The binder covered a patch of β-sheet on a cold-shock protein from Planococcaceae, where exposed aromatic rings lay among lysines and glutamates, next to a highly charged loop.

Target sequence: MSDEVLSGEGKVKWFDGDKGYGYITAPDGEEFFVETISINMDLGVLVPGQEVKFNIVEGNPERERIATNVTMKF

The starting binder, an antibody Fv: VH: QVQLVQSGAEVKKPGASVKVSCKAFGYTFTSHEIHWVRQAPGQGLEWVGWIIPRNGYTNYAQKFQGRVTMTRDTSISTAYMELSRLRSDDTAVYYCARGNPKRLAIGIWGQGTMVTVSS VL: DIQMTQSPSSVSASVGDRVTIACRASESIGDDLNWYQQRPGKAPQLLIYAASTLQSGVPSRFSGSGSGTDFTLTINSLQPEDFATYYCQQDLQPPLTFGGGTKLEIK

This is the structural model for those sequences.
């Protein structure tokens, strides 16, 4: 599945709506960067502890990974 | 190998500004946040704020909001902290430090820059 | 803001002793708690992150425990190089905040 979109799940650690960014913690402890632009427009804002699912943007192996297309996990 | 090297000590008068530099070596500068933490003589550690070098996003502790500006120049792997309207209680050692991969813990510290504010 | 309270503010102990240092958060921080050691005249160094995980290169005589609001750093069999000031720090959310420190002195 070399062309499959990489995805993950986690809980919102914190999100600052005024500054437009925050972090999500995955079950393994990895923290993913999230921006307002990457949140599904139905959510608009993330709150701490909210369970979410998202797509992962990978880059340089030394970089924190980025969560995109963030939606609630029901 | 990972190292943060800070600029030298500064002596300033009240009301002036200071800009401290922090050059990163041995890792990809844009991959980790840079924290600034200060320590007044004989006192504990106080978080000033951070900058995320890949995009320039900052977060400042409330007591410094309006007086501190954190910037970076990714072309020379260097972060900066500028503190304005200095007063005597800003006298401290100022540290830059890199966050720990995958956790926001502060893992690698610079050597510190003493800033003295006196008339 | 999340306030971090350390106790005691100082402790005197002998080489070989077991020392415990407490840290309390003003609200639950899960396991988002770090411990730092600062030797006189030196920058702090990370000892423990995620409440109980030893940073690479830290001797096994150091251990951390706790979750939520109450945390403990333990040093088993105190060595001469362990005389320093220890700080806890929460990294759940900005502003990141430190405890007031615990100075460990040789007696």
């Amino acid at each position: 599945m070399s062309d499959e979109v990489l995805s993950g799940e986690g809980k919102v650690k914190w999100f600052d709506g005024d500054k437009g960014y925050g972090y999500i913690t995955a079950p393994d402890g990895e923290e993913f960067f999230v921006e307002t632009i990457s949140i599904n427009m139905d959510l608009g804002v993330l709150v701490p502890g909210q369970e979410v699912k998202f797509n992962i943007v990978e880059g340089n192996p030394e970089r924190e990974r980025i969560a995109t297309n963030v939606t609630m996990k029901f | 190998q990972v190292q943060l090297v800070q600029s030298g000590a500064e002596v300033k008068k009240p009301g002036a500004s200071v800009k401290v530099s922090c050059k990163a070596f041995g890792y990809t500068f844009t991959s980790h946040e840079i924290h600034w933490v200060r320590q007044a003589p004989g006192q504990g550690l106080e978080w000033v704020g951070w900058i995320i070098p890949r995009n320039g996003y900052t977060n400042y502790a409330q007591k410094f909001q309006g007086r501190v500006t954190m910037t970076r120049d990714t072309s020379i792997s260097t972060a900066y902290m500028e503190l304005s309207r200095l007063r005597s209680d800003d006298t401290a050692v100022y540290y830059c430090a890199r966050g720990n991969p995958k956790r926001l813990a502060i893992g690698i510290w610079g050597q510190g820059t003493m800033v003295t504010v006196s008339s | 803001d999340i306030q971090m309270t350390q106790s005691p503010s100082s402790v005197s102990a002998s080489v070989g002793d077991r020392v415990t240092i407490a840290c309390r958060a003003s609200e639950s921080i899960g396991d988002d708690l770090n411990w730092y050691q600062q030797r006189p005249g030196k920058a702090p160094q990370l000892l423990i992150y995620a409440a109980s995980t030893l940073q690479s290169g830290v001797p096994s005589r150091f251990s951390g425990s706790g979750s939520g609001t109450d945390f403990t750093l333990t040093i088993n069999s105190l060595q001469p190089e362990d005389f320093a000031t220890y700080y806890c720090q929460q990294d759940l959310q900005p502003p990141l905040t430190f405890g007031g420190g615990t100075k460990l002195e040789i007696k």

Binder residues carry the label VH or VL, and numbering is sequential along each chain. All structures and effects described here came from a prediction model, and real binding may differ. Each variant was built on, and compared with, the best design so far, called the parent.

## Variant 1: VH K102R, VL D32F

VH Lys102 lay against target Glu30 and shared a backbone hydrogen bond with Glu31. VL Asp32 formed a salt bridge with target Lys13, close to the like-charged Glu31. For this binder, K102R with D32F was predicted to hinder binding severely. No reliable complex emerged. Losing the salt bridge was a plausible cause, but the two effects could not be separated.

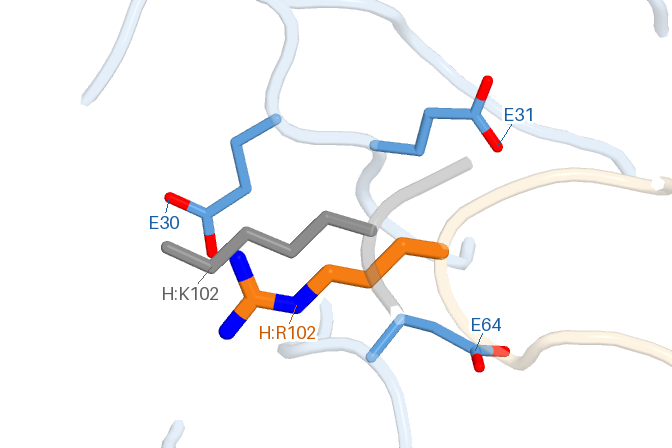
VH K102R, with the old side chain gray, the new one orange, and target Glu30, Glu31 and Glu64 blue. These views use one predicted model apiece and draw its polar contacts as dashes; the text goes by what most predictions agree on, which may be fewer bonds.

## Variant 2: VL D32S, VL Q93L

VL Asp32 paired with target Lys13, while VL Gln93 rested on target Trp14. With D32S and Q93L in place, predicted binding was far weaker than the parent's. The model could not place the Fv with confidence. Serine cannot supply aspartate's charge, although the leucine may also have contributed.

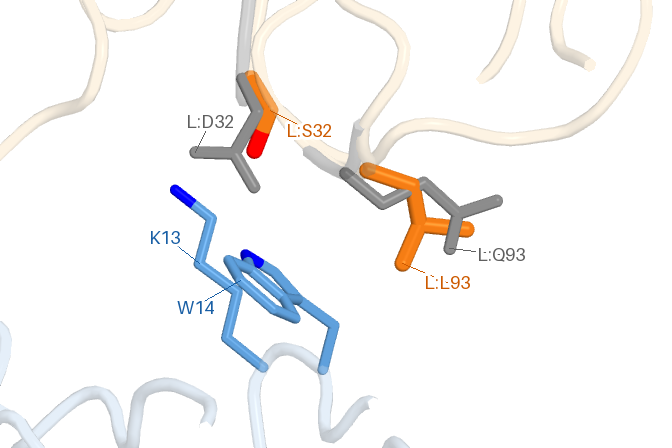
VL D32S and Q93L overlaid on the parent's pose, with target Lys13 and Trp14.

## Variant 3: VL D91E

VL Asp91 hydrogen-bonded through its backbone to target Lys13. In terms of computed binding, D91E was a large step backward. The docking became uncertain. Since the charge was unchanged, the extra methylene probably fitted poorly or misplaced the carboxylate.

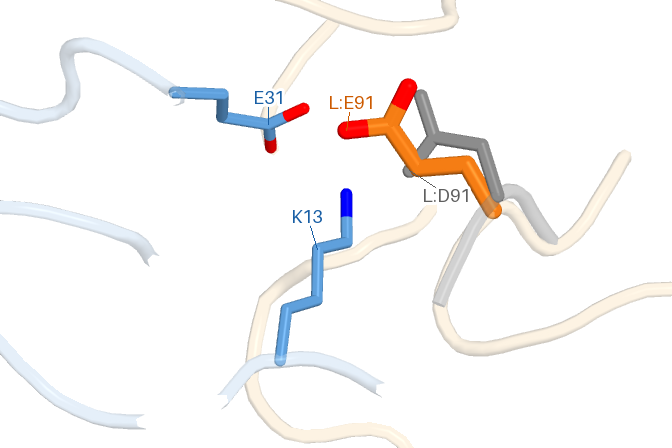
VL D91E overlaid on the parent's pose, with target Lys13 and Glu31.

## Variant 4: VH I52P

VH Ile52 sat against target Tyr21 and Phe33. I52P was expected to hinder binding. No dependable pose was found; proline may have covered those rings less well or distorted CDR-H2.

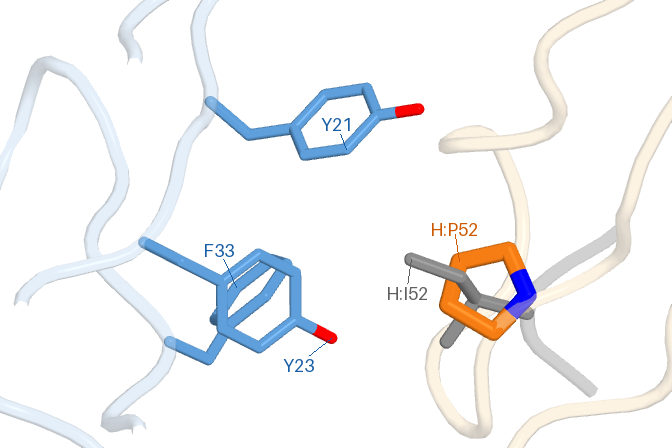
VH I52P with target Tyr21, Tyr23 and Phe33.

## Variant 5: VH L104H

VH Leu104, in CDR-H3, leaned on target Tyr23. With L104H in place, modelled binding was far stronger than the parent's. Histidine kept that contact and also reached target Glu31, forming a hydrogen bond. Elsewhere, VH Arg54, Pro101 and Lys102 gained contacts with target Ile66, Glu62 and Pro61, respectively. The imidazole ring probably suited this border between aromatic and acidic surface because it can both pack and donate a hydrogen bond, whereas leucine can only pack. This variant became the parent.

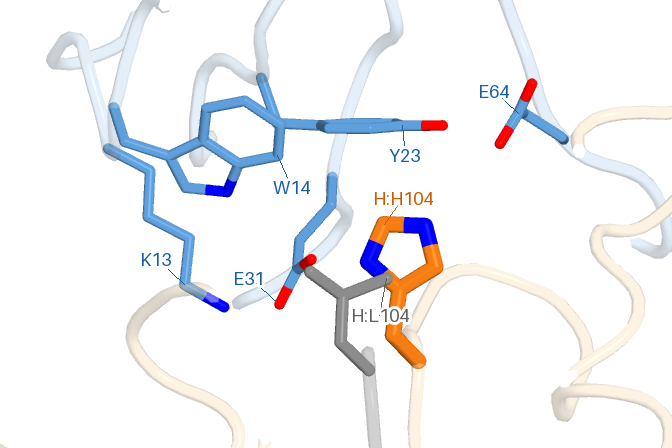
VH L104H with target Lys13, Trp14, Tyr23, Glu31 and Glu64.

## Variant 6: VH R103Q

VH Arg103 lay over target Gly29 and hydrogen-bonded to its backbone. For predicted binding, R103Q was a major setback. The complex was left poorly defined. Glutamine can donate hydrogen bonds too, but perhaps lacked the reach or positive charge needed beside this acidic strand.

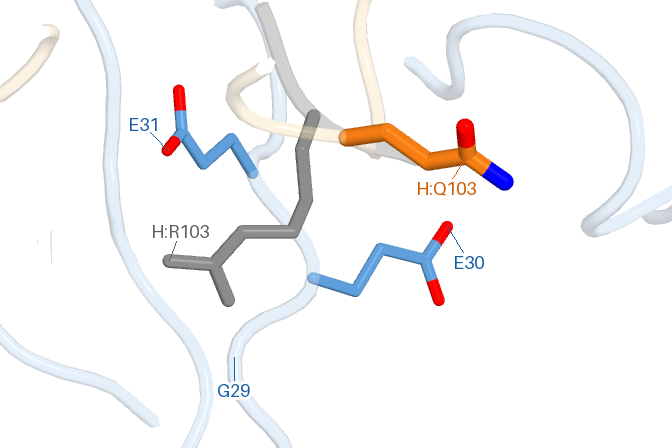
VH R103Q overlaid on the parent's pose, with target Gly29, Glu30 and Glu31.

## Variant 7: VL D32F

VL Asp32, the salt-bridge partner of target Lys13, was now replaced alone. D32F was computed to hinder binding greatly. No trustworthy pose resulted, so this substitution was damaging even without VH K102R. Attraction to the lysine apparently outweighed any repulsion from target Glu31.

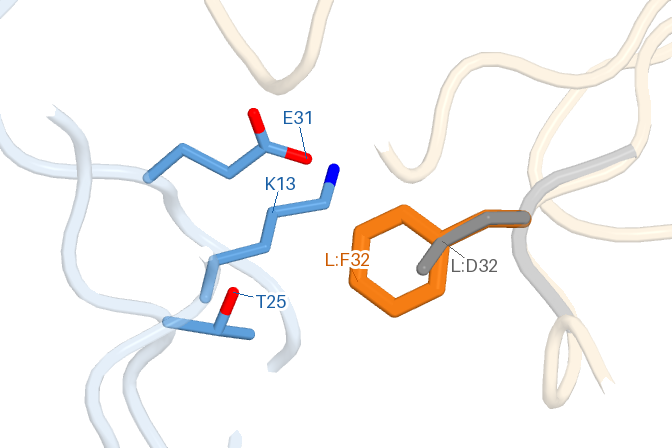
VL D32F overlaid on the parent's pose, with target Lys13, Thr25 and Glu31.

## Variant 8: VL D91W

VL Asp91 held target Lys13 by a backbone hydrogen bond. With D91W in place, expected binding was much weaker than the parent's. The Fv had no clear placement. Both glutamate and tryptophan had fared badly, suggesting a site suited to a short side chain.

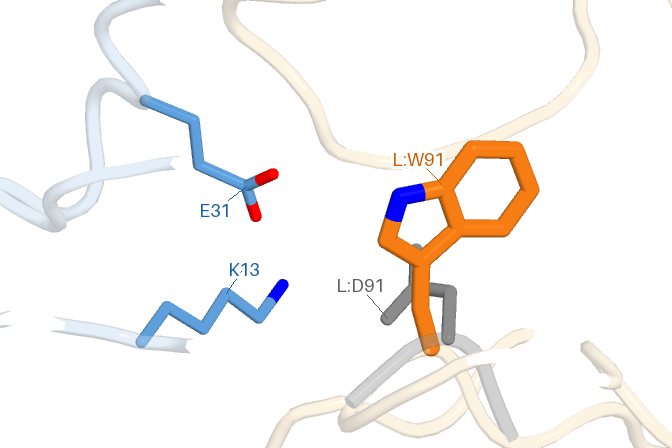
VL D91W overlaid on the parent's pose, with target Lys13 and Glu31.

## Variant 9: VH I52F

VH Ile52 made nonpolar contact with target Tyr21 and Phe33. In terms of modelled binding, I52F was a long step backward. No convincing complex formed. Taken with the proline result, this suggested that isoleucine's shape mattered beyond its hydrophobicity.

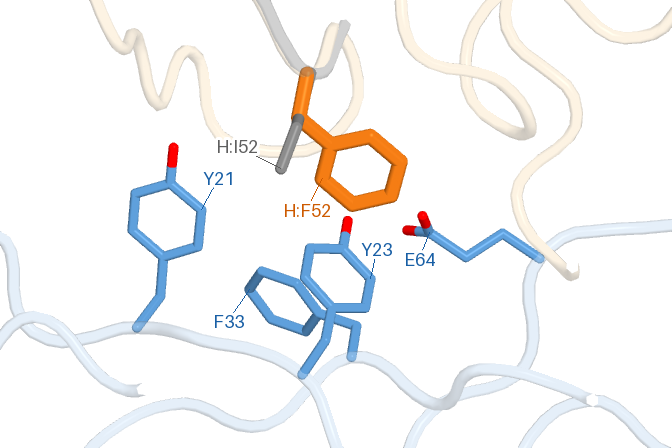
VH I52F overlaid on the parent's pose, with target Tyr21, Tyr23 and Phe33.

## Variant 10: VH N55F

VH Asn55 only grazed target Phe33. N55F was predicted to hinder binding. The new ring packed against target Phe33, Glu35 and Ile66, and its CDR-H2 neighbours gained contacts. However, VH Arg54 lost its salt bridge to target Glu64, and VH His104 its packing against target Glu31. The added bulk seemingly displaced interactions worth more than those it brought.

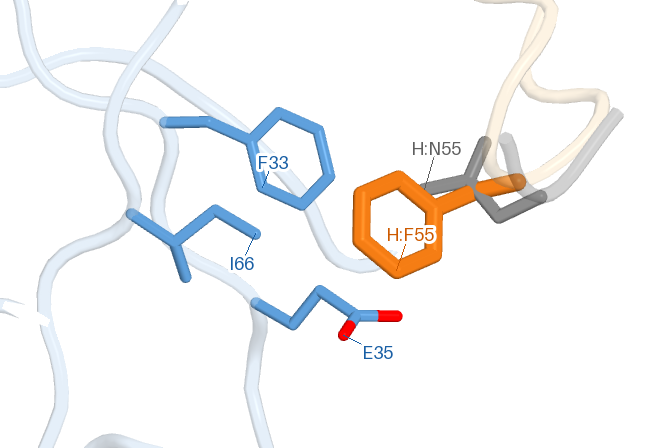
VH N55F with target Phe33, Glu35 and Ile66.

## Variant 11: VH N59T, VL L92M

VH Asn59 brushed target Trp14, Lys19 and Tyr21, while VL Leu92 rested against target Lys13. With N59T and L92M in place, computed binding was stronger than the parent's. The threonine hydrogen-bonded to target Tyr21, which gave up its bond to the VH Thr58 backbone. The methionine only skimmed target Lys13 and Trp14. The new hydrogen bond may explain the gain, but neither substitution was tested alone. Both were carried forward, alongside VH L104H.

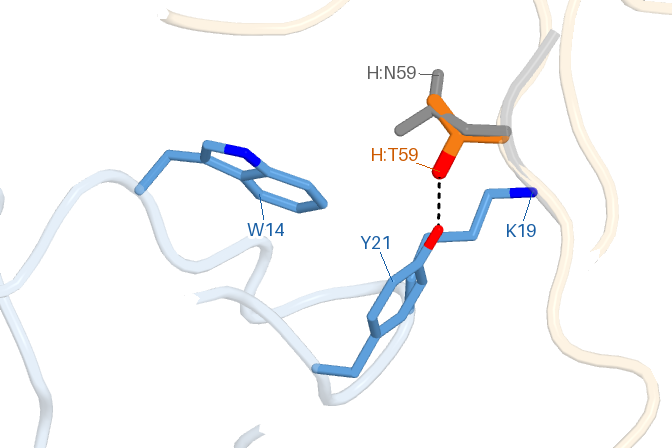
VH N59T with target Trp14, Lys19 and Tyr21.

## Variant 12: VH Y57F, VH R103E

VH Tyr57 packed against target Tyr21, Phe33 and Glu35, hydrogen-bonding to the last, and VH Arg103 engaged the backbone of target Gly29. For expected binding, Y57F with R103E was a large step down. The pose became unreliable. Removing the hydroxyl, or placing a negative charge beside an acidic strand, could each have been responsible.

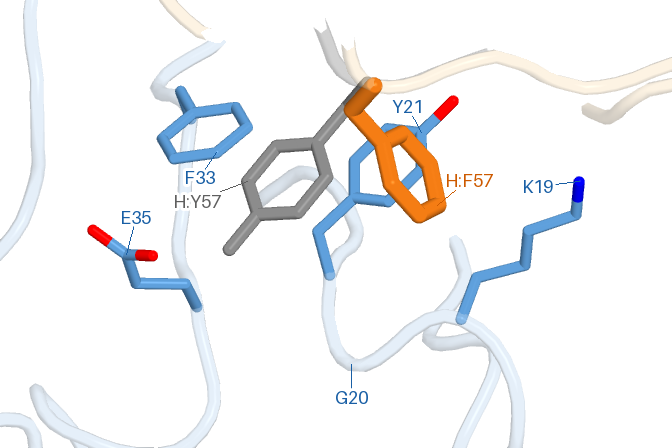
VH Y57F overlaid on the parent's pose, with target Tyr21, Phe33 and Glu35.

## Variant 13: VH W50M, VH P101K

VH Trp50 contacted target Trp14 and Tyr23 and hydrogen-bonded to Tyr21; VH Pro101 lay against target Glu62. Together, W50M and P101K were predicted to hinder binding sharply. The model settled on no clear arrangement. Methionine lacks the indole's broad face and hydrogen-bond donor, and losing proline may also have loosened CDR-H3.

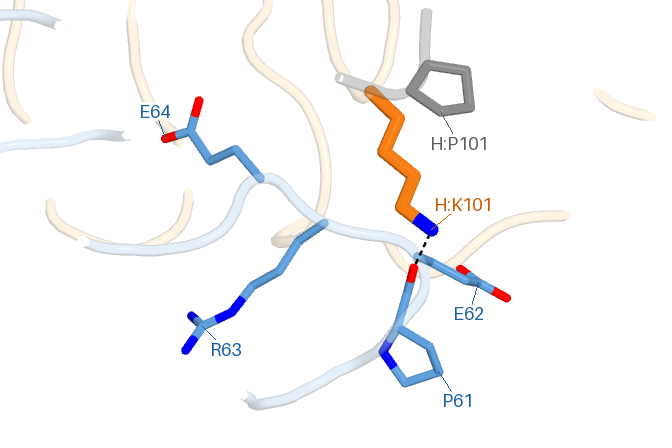
VH P101K with target Pro61, Glu62, Arg63 and Glu64.

## Variant 14: VH N55P

VH Asn55 made only glancing contact with target Phe33. With N55P in place, modelled binding was far weaker than the parent's. Proline scarcely reached target Glu35, VH Ile52 came off target Phe33, and VH Ser31 and His32 lost hydrogen bonds to the backbone of the target's charged loop. As with phenylalanine, the losses appeared elsewhere, suggesting that asparagine helped maintain the surrounding geometry.

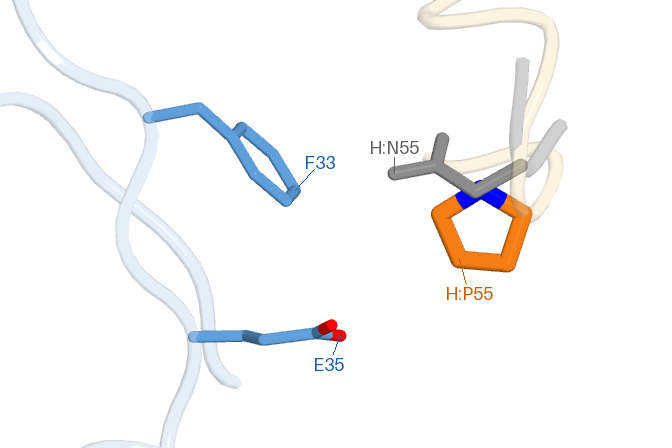
VH N55P with target Phe33 and Glu35.

## Variant 15: VL D32Y, VL Q93P

VL Asp32 paired with target Lys13, and VL Gln93 lay on target Trp14. In terms of predicted binding, D32Y with Q93P was a major loss. Tyrosine packed against the lysine without a salt bridge, and proline made no lasting contact. VH Lys102 and Arg103 also lost packing against target Pro61 and Gly29. Every replacement of VL Asp32 had removed its charge, a likely common cause, though proline may have added to the damage.

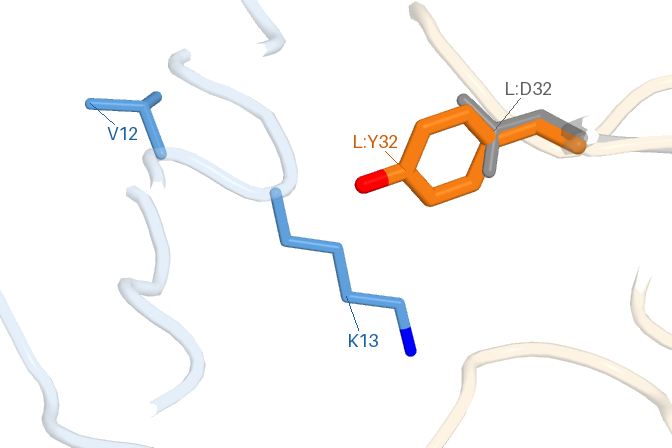
VL D32Y with target Val12 and Lys13, the parent overlaid on the variant's pose.

## Variant 16: VH R54V

VH Arg54 formed a salt bridge with target Glu64 and leaned on Ile66. R54V was expected to hinder binding severely. Valine touched target Arg63 instead, while VH Ser31, His32 and Pro101 lost interactions with target Glu62 or Glu64. Arginine's long, charged side chain probably anchored that loop against the binder.

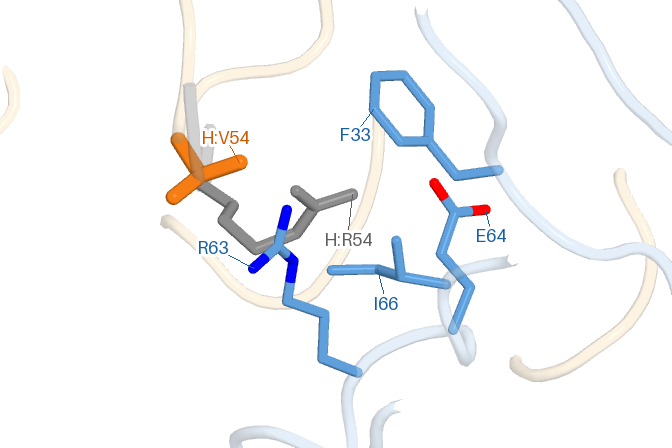
VH R54V with target Phe33, Arg63, Glu64 and Ile66.

## Variant 17: VH R54L, VH Y57E

VH Arg54 paired with target Glu64, and VH Tyr57 covered target Tyr21, Phe33 and Glu35. With R54L and Y57E in place, computed binding was much weaker than the parent's. No credible docking remained. Leucine could not keep the salt bridge, and glutamate put a like charge near target Glu35; either may have sufficed.

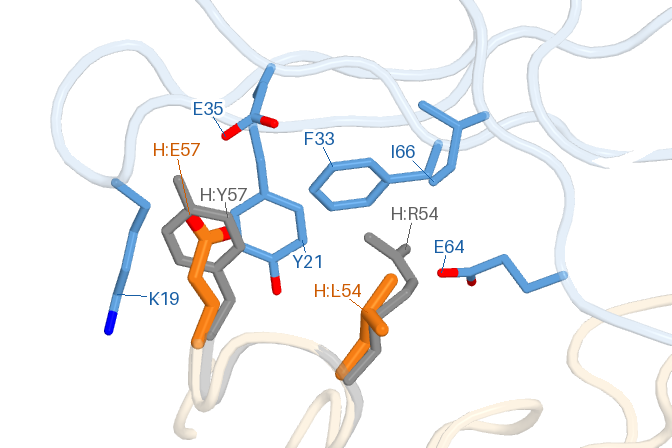
VH R54L and Y57E overlaid on the parent's pose, with target Tyr21, Phe33, Glu35 and Glu64.

## Variant 18: VH R54M, VH K102M

VH Arg54 bridged to target Glu64, while VH Lys102 touched target Glu30 and Pro61 and bonded backbone to backbone with Glu31. For modelled binding, R54M with K102M was a large step backward. The contacts could not be determined. Methionine preserved much of each side chain's length, pointing to lost positive charge at one or both sites.

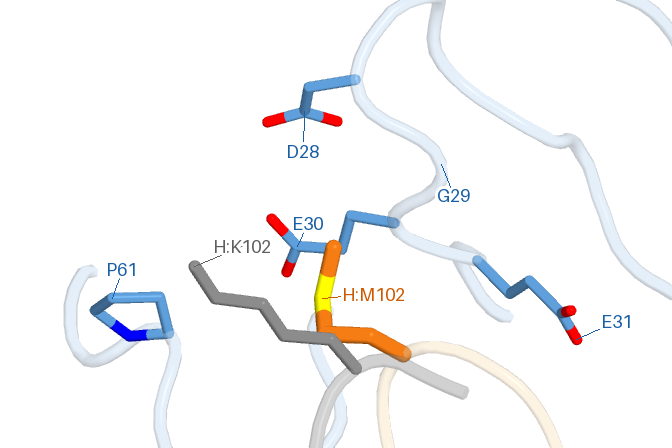
VH K102M overlaid on the parent's pose, with target Glu30, Glu31 and Pro61.

## What the predictions favored

The best design was variant 11, carrying VH N59T, VH L104H and VL L92M. It was predicted to bind far better than the starting Fv, with a confidently modelled interface.

Final sequence: VH: QVQLVQSGAEVKKPGASVKVSCKAFGYTFTSHEIHWVRQAPGQGLEWVGWIIPRNGYTTYAQKFQGRVTMTRDTSISTAYMELSRLRSDDTAVYYCARGNPKRHAIGIWGQGTMVTVSS VL: DIQMTQSPSSVSASVGDRVTIACRASESIGDDLNWYQQRPGKAPQLLIYAASTLQSGVPSRFSGSGSGTDFTLTINSLQPEDFATYYCQQDMQPPLTFGGGTKLEIK

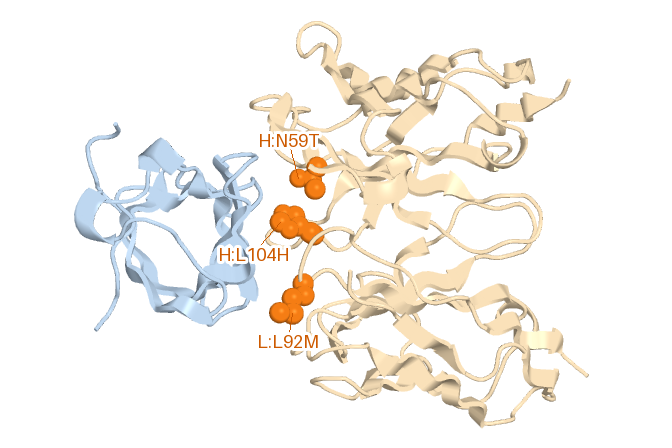
The final complex, with the target pale blue, the binder pale orange and the substituted side chains as orange spheres.

Over the target's aromatic patch, the predictions favored close packing combined with hydrogen bonding: tryptophan at VH 50, isoleucine at VH 52, tyrosine at VH 57 and histidine at VH 104, the clearest gain. Threonine at VH 59 and methionine at VL 92 were favored as a pair.

Around that patch, they favored complementary charge: arginine at VH 54 for target Glu64, basic residues at VH 102 and 103 beside the acidic strand, and short aspartates at VL 32 and 91 for target Lys13. The evidence for VH 50, 57 and 102 came only from paired substitutions and was less certain.

The predictions argued against removing those charges, enlarging VL 91, or putting proline or phenylalanine at VH 52 or 55, even where a larger side chain touched more of the target.